Engineer: The target is a thioredoxin domain-containing protein from Agaricomycetes, and its site mixes an exposed strand edge, hydrophobic patches and acidic side chains. A binder has to satisfy backbone hydrogen bonds and cover greasy surface without stranding those charges.

The target sequence is: MPLYTASSPLEFSSWKDVQEKFVIFYASRDREGKMWCPDCRDVEDTVERTFAGADAPPALIIYVGQKPEWKAASNHFRDAPWYIEAIPTIVRVKDATEDARLVEGDIVSQLASFVK

The starting minibinder, 71 residues long, is: QQASNNANGKNRHINKMTPEQYQEYMRQLREFYNLRQQLKAVKKKGSGGKYKKRAEELEAQIAALEAKHHQ

Predicted complex (target, then binder):
Amino acid sequence: MPLYTASSPLEFSSWKDVQEKFVIFYASRDREGKMWCPDCRDVEDTVERTFAGADAPPALIIYVGQKPEWKAASNHFRDAPWYIEAIPTIVRVKDATEDARLVEGDIVSQLASFVK
Amino acid sequence: QQASNNANGKNRHINKMTPEQYQEYMRQLREFYNLRQQLKAVKKKGSGGKYKKRAEELEAQIAALEAKHHQ
Repeated sequence: MPLYTASSPLEFSSWKDVQEKFVIFYASRDREGKMWCPDCRDVEDTVERTFAGADAPPALIIYVGQKPEWKAASNHFRDAPWYIEAIPTIVRVKDATEDARLVEGDIVSQLASFVK
Repeated sequence: QQASNNANGKNRHINKMTPEQYQEYMRQLREFYNLRQQLKAVKKKGSGGKYKKRAEELEAQIAALEAKHHQ
């Protein structure tokens, strides 16, 4: 199953706008392609292997902004209905709502079972 | 004509974005972020007439931006 990336941050106003089963919230990338958040870089390989597998459900990457935008209390993804407090965060979507999430260091060890 | 945005699945990038696609994503995010910052600042100052009118203008701009990207 391919790993998708959102083409616009504005096409998602609620979980019902998400067609994928999983959503991955990442730090935005600099001009050299690197995410500014080291924790996001640490899970990138695990995420790509997990969602590139033939039996993986579809997943969507959403970039939350550069560091100043993410640190601001007004960041869109910190507000309802997303309530993202840490990056990276991976949300499992069920019935147009959030079912569960994994954050930061839990991702490497738990993602394989989380997507099953 | 309003083309269906799902005719070819164009709302999603199947793999990594090109630099141009990524720059456009970030431009939209920055624009949205700036409007939301302004709206929150205006609402914090109060609900008086001029602040209410400014907030309504910002809400309309945000809604227009969202509608633009749903097409």

Analyst: All the structures and binding effects here come from computation rather than measurement. In the starting model, the binder's second strand pairs with the target around T5, its first helix lies across target P9 and Y63, and its second helix reaches target L10. Each variant is built on the incumbent, the best design so far, and compared with it.

Engineer: Rate Y33F, in the first helix, as a modification to binding.

Analyst: Highly beneficial, by prediction, so it becomes the incumbent. Both rings rest against target E69 and A72, and only the hydroxyl goes. That polar group may cost more to bury than it returns, but the unchanged local contacts don't explain so large a gain. Elsewhere, binder R12 trades its salt bridge to target E20 for hydrogen bonding with target S7.

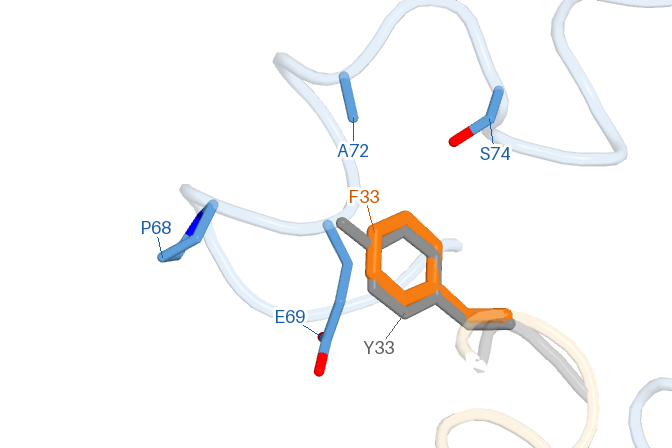
Y33F beside target E69 and A72, with the old side chain gray, the new one orange and target residues blue. Only one of the repeated predictions is pictured each time, with dashes for its possible hydrogen bonds; the text counts only contacts that most of the models share.

Engineer: Is R12K with K40L an upgrade over the incumbent?

Analyst: No, it's a predicted downgrade. On the binder's strand, R12 bonds to target S7 and touches E11. In the first helix, K40 meets target A73 and S74 and forms a salt bridge with D79. Neither replacement keeps a steady contact, and either loss could be responsible.

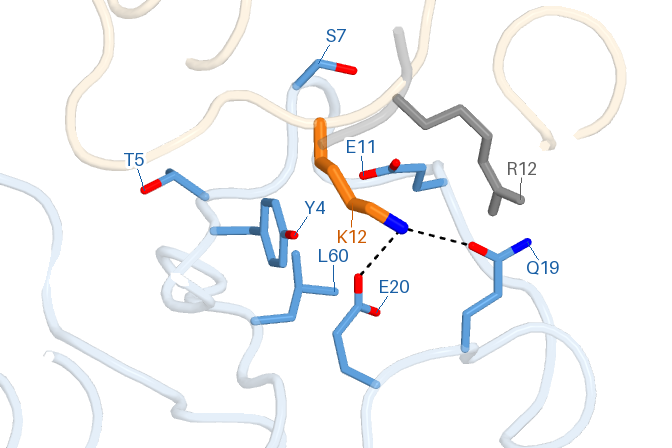
R12K near target S7, E11 and E20.

Engineer: Could F32L give the binder a tighter hold?

Analyst: No, a far looser hold is expected. Binder F32, in the first helix, sits against target L10 and H76, and with leucine there the binder has no reliable placement. My inference is that this incumbent needs the ring's bulk to seat its helix.

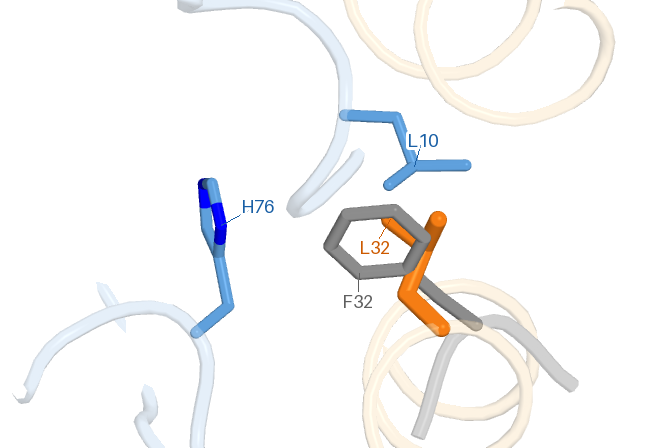
F32L laid onto the incumbent's pose, beside target L10 and H76.

Engineer: How would you rate R30Y with F32V?

Analyst: Very harmful, the prediction says, and the binding pose is uncertain. Binder R30 only grazes target E69, so it has little contact to lose. Valine at 32 removes the ring from target L10 and H76 and suits a helix poorly. That makes it the likelier culprit, though the tyrosine isn't tested separately.

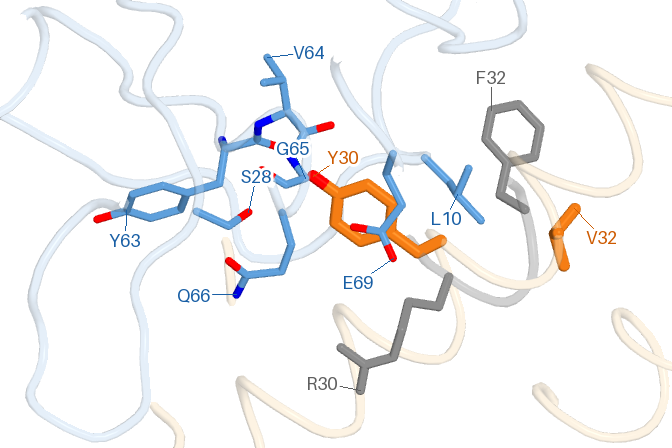
R30Y and F32V laid onto the incumbent's pose, near target L10, G65 and E69.

Engineer: Does I14P with N15A improve on the incumbent?

Analyst: No, it's a computed downgrade. Binder I14 pairs backbone to backbone with target T5. Proline keeps a hydrogen bond to T5 but loses that pairing, plausibly because it lacks an amide hydrogen. In the adjoining loop, binder N15 touches target Y4, whereas alanine pairs with the backbone of target L3. The new pairing apparently doesn't make up for the disruption.

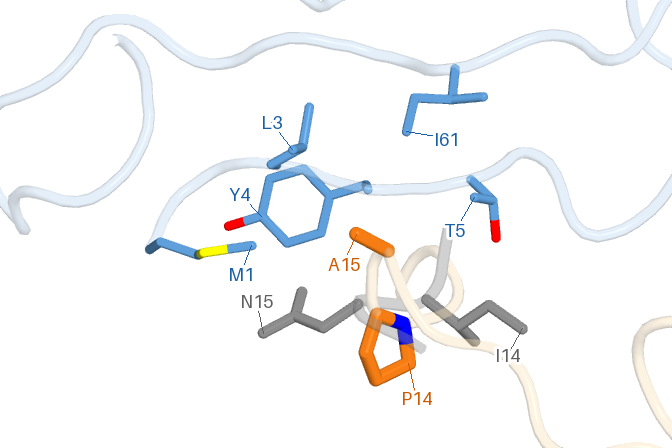
I14P and N15A alongside target L3, Y4 and T5.

Engineer: Might H70I tighten the hold?

Analyst: No, the modelled hold is much looser. Binder H70, in the terminal loop, hydrogen-bonds to target D17 and the backbone of E11, and lies against F12. Isoleucine merely brushes target L10. Its side chain cannot hydrogen-bond, which suggests that this acidic corner needs a polar partner.

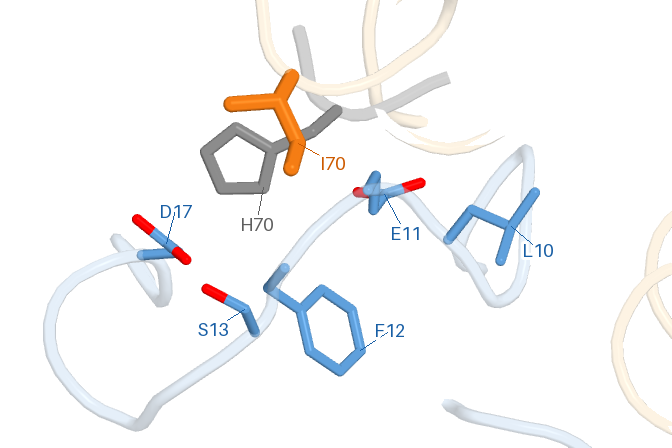
H70I near target L10, E11, F12 and D17.

Engineer: Rate H13Y together with F32L.

Analyst: Very harmful to predicted binding. In the incumbent, binder H13 nestles among target Y4, F12 and L60 and hydrogen-bonds to E20. The variant gives no trustworthy pose from which to read new contacts. F32L alone already does comparable damage, so this says little about the tyrosine.

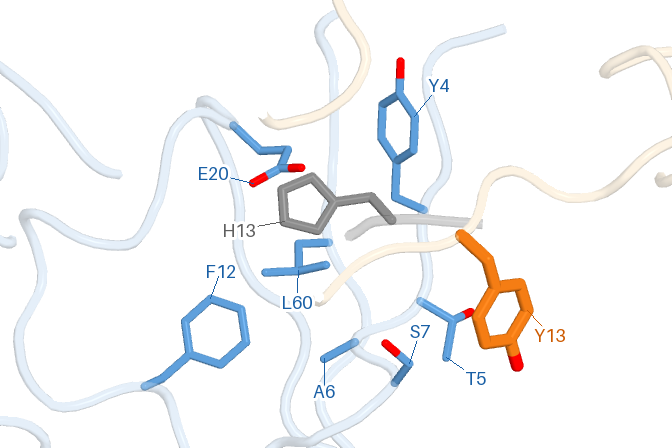
H13Y among target Y4, F12, E20 and L60.

Engineer: Is K40M with E66M an upgrade?

Analyst: Yes, a predicted upgrade, and both mutations join Y33F in the incumbent. Binder M40 stays against target S74 but gives up lysine's bonds to A73 and D79. In the second helix, E66 skims target L10, while M66 also reaches lightly to target S13 and H76. Removing a charge beside a leucine may help, though neither mutation is isolated. The binder's strand shifts too: R12 regains target E20 and meets Y4 and L60, while binder H13 now pairs with target T5.

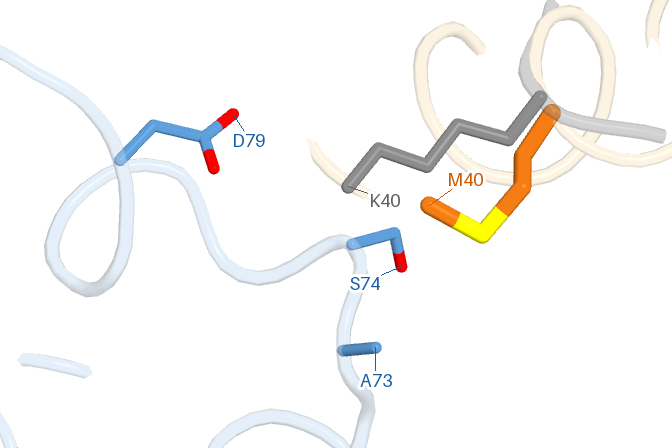
K40M beside target A73, S74 and D79.

Engineer: Could H13Y with L29M strengthen the grip?

Analyst: No, a weaker grip is predicted. Binder L29, in the first helix, touches only target P9, and methionine adds V64, G65 and F77. Binder Y13 abandons the pairing with target T5 for the pocket of Y4, F12, E20 and L60, displacing binder R12. That displacement may outweigh the extra packing at 29.

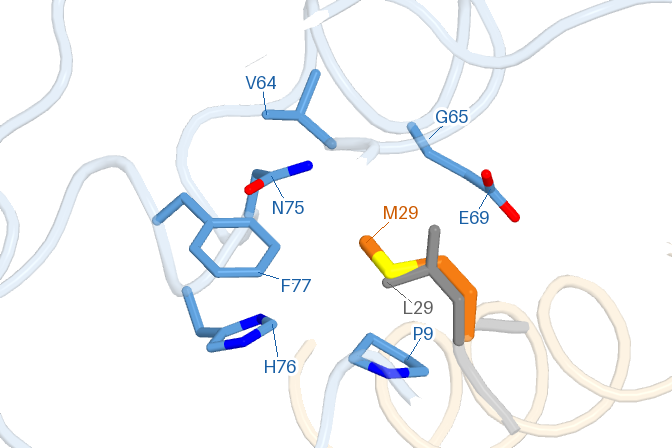
L29M near target P9, V64, G65 and F77.

Engineer: What's your rating for P19Q?

Analyst: Most likely neutral for computed binding, so the incumbent stays. Binder P19, at the start of the first helix, has no lasting contact with the target, and glutamine only just reaches target R31. The position seems too peripheral to matter much.

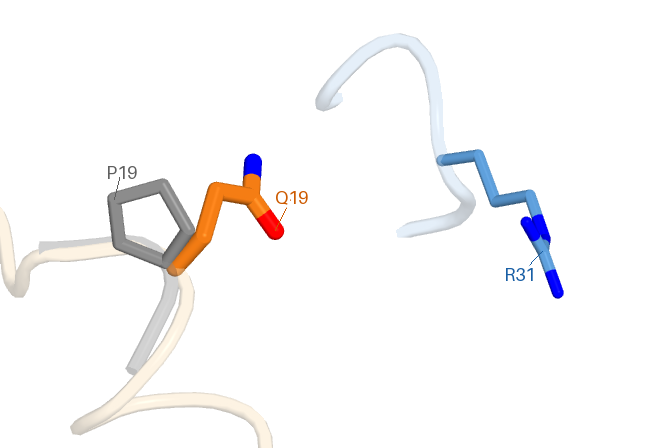
P19Q near target R31.

Engineer: Is H13Y by itself an upgrade?

Analyst: No, it's modelled as a downgrade. Binder H13 pairs with the backbone of target T5 and leans on S7, whereas tyrosine makes only glancing contact with target L3 and Y4. Binder N11 also loses its bond to target S7, and binder R12 loses target E11 and L60. The larger ring appears to unsettle the strand.

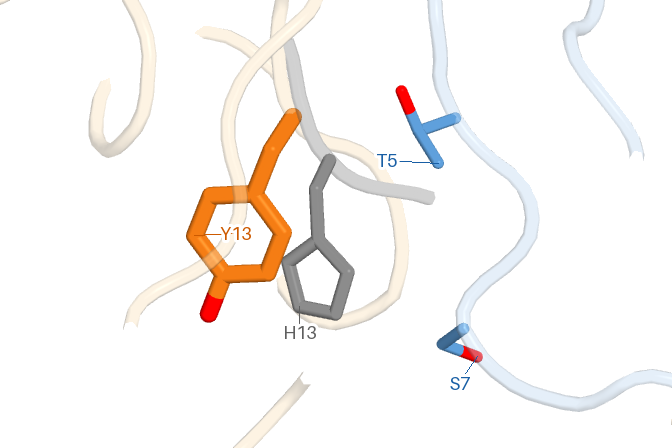
H13Y beside target T5 and S7.

Engineer: Would R36E with H70I hold the target more tightly?

Analyst: No, far more loosely, by prediction. Binder R36, in the first helix, forms a salt bridge with target D79, bonds to the backbone of S74 and lies against H76. Glutamate keeps only faint contact with H76 and is presumably repelled by D79. Isoleucine at binder position 70 again forfeits the bond to target D17. Since H70I is very damaging alone, the cost of the charge reversal is unclear.

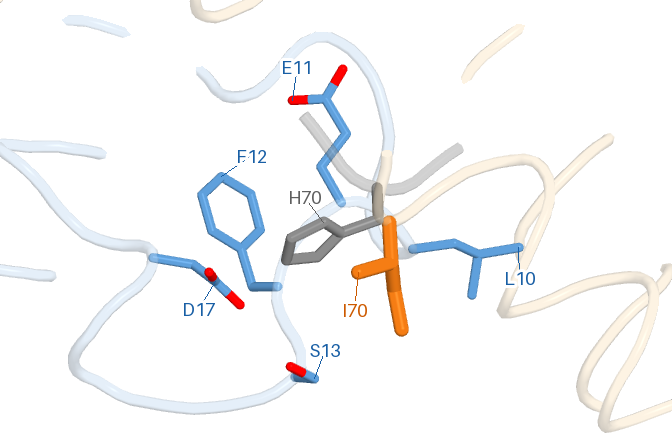
H70I near target L10, E11, S13 and D17.

Engineer: Rate the combination of N11Y and Y25V.

Analyst: Very harmful in the prediction, with no dependable placement. Binder Y25, in the first helix, covers target A6 through P9 and Y63, and hydrogen-bonds to the backbone of Y63. Valine has neither that reach nor a hydroxyl. Binder N11 bonds to target S7 through its backbone, so I suspect Y25V more, but the effects aren't separated.

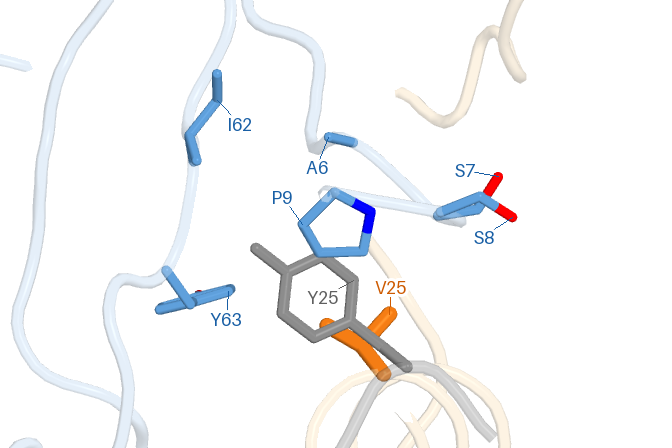
Y25V near target A6, S7, S8, P9 and Y63.

Engineer: Is L29F with F32L a step up from the incumbent?

Analyst: Yes, a predicted step up, and both mutations are carried forward. Where binder L29 meets only target P9, phenylalanine also reaches V64, G65, E69 and F77. Binder L32 keeps the contacts with target L10 and H76. F32L alone is very harmful on the earlier incumbent, so its effect seems to depend on context. The ring at 29 may now seat the helix, although M40 and M66 also distinguish this background.

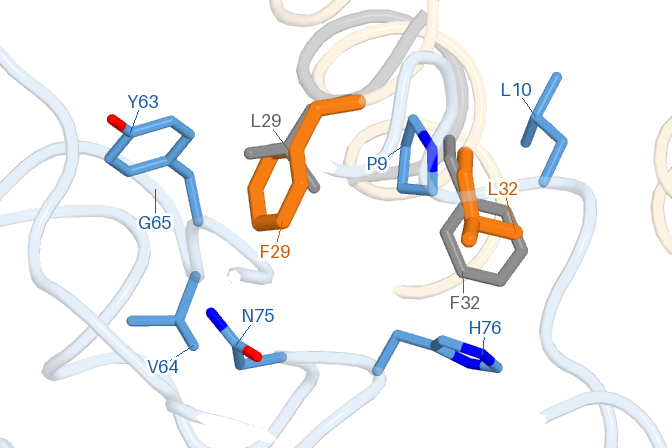
L29F and F32L near target P9, L10, V64, G65 and H76.

Engineer: Could R30K with L32K give a tighter hold?

Analyst: No, a looser one is expected. Binder K30 makes fuller contact with target E69 than arginine does, and binder K32 still touches target L10 and H76. However, K32 puts a charge beside a hydrophobic side chain, which probably carries a cost in shedding water. Binder R12 also loses its salt bridge to target E11. Neither mutation can be blamed alone.

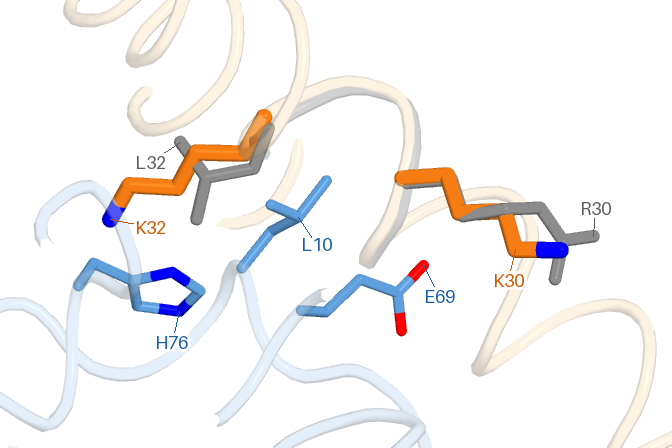
R30K and L32K near target L10, E69 and H76.

Engineer: How does H13R with L32F rate?

Analyst: Harmful, according to the prediction. Binder R13 leaves target T5 for Y4, F12 and L60, forming salt bridges with E11 and E20. These come partly at the expense of binder R12, which loses target Y4, E11 and F12, so the arginines seem to compete for one pocket. Binder F32 touches the same target residues as leucine, and its own effect is unresolved.

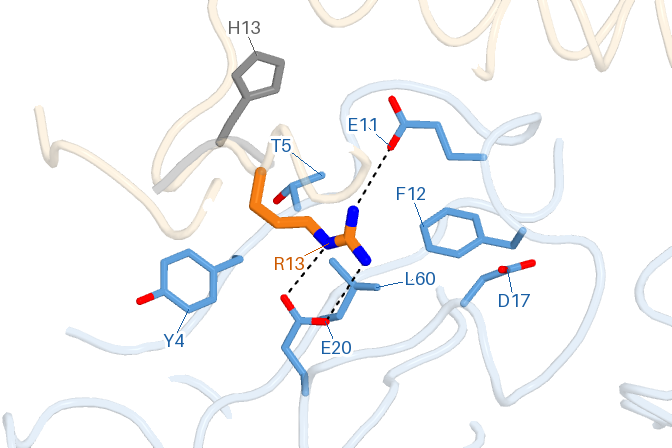
H13R among target Y4, E11, F12, E20 and L60.

Engineer: Which design comes out best overall?

Analyst: The one carrying L29F, F32L, Y33F, K40M and E66M. It is predicted to bind far better than the start, with a confidently modelled interface.

Its sequence is: QQASNNANGKNRHINKMTPEQYQEYMRQFRELFNLRQQLMAVKKKGSGGKYKKRAEELEAQIAALMAKHHQ

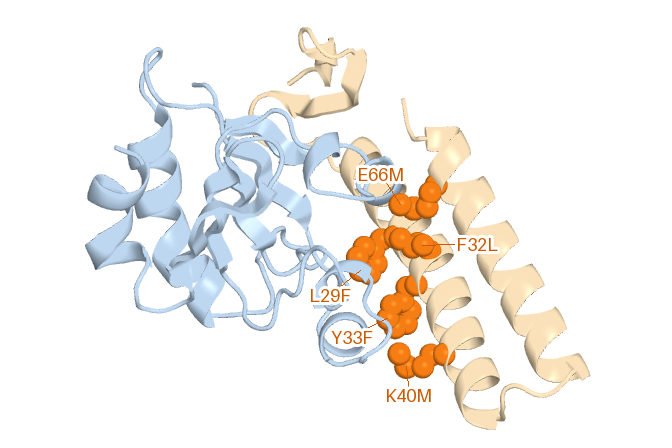
The final complex, with the target pale blue, the binder pale orange and the side chains that differ from the start as orange spheres.

Engineer: What does this target want from a binder?

Analyst: The predictions favor a largely hydrophobic face on the first helix. Binder Y25 and F29 cover target P9 and the stretch from Y63 to G65, binder L32 meets target L10 and H76, and binder F33 rests on target E69 and A72. Phenylalanine over tyrosine at 33 is the clearest single gain. Methionines at binder positions 40 and 66 are favored as a pair.

Around that face, the favored design answers the target's acids with polar groups: binder R12 for target E11 and E20, binder R36 for target D79, and binder H70 for target D17. Binder H13 and N15 pair with the target's strand edge at T5 and L3.

The predictions argue against isoleucine at binder position 70, tyrosine at 13, and leaving both 29 and 32 without an aromatic ring. Less firmly, because the evidence comes from combined mutations, they also disfavor arginine at 13, proline in the pairing strand, a small side chain at 25, a charge at 32 and an acid at 36.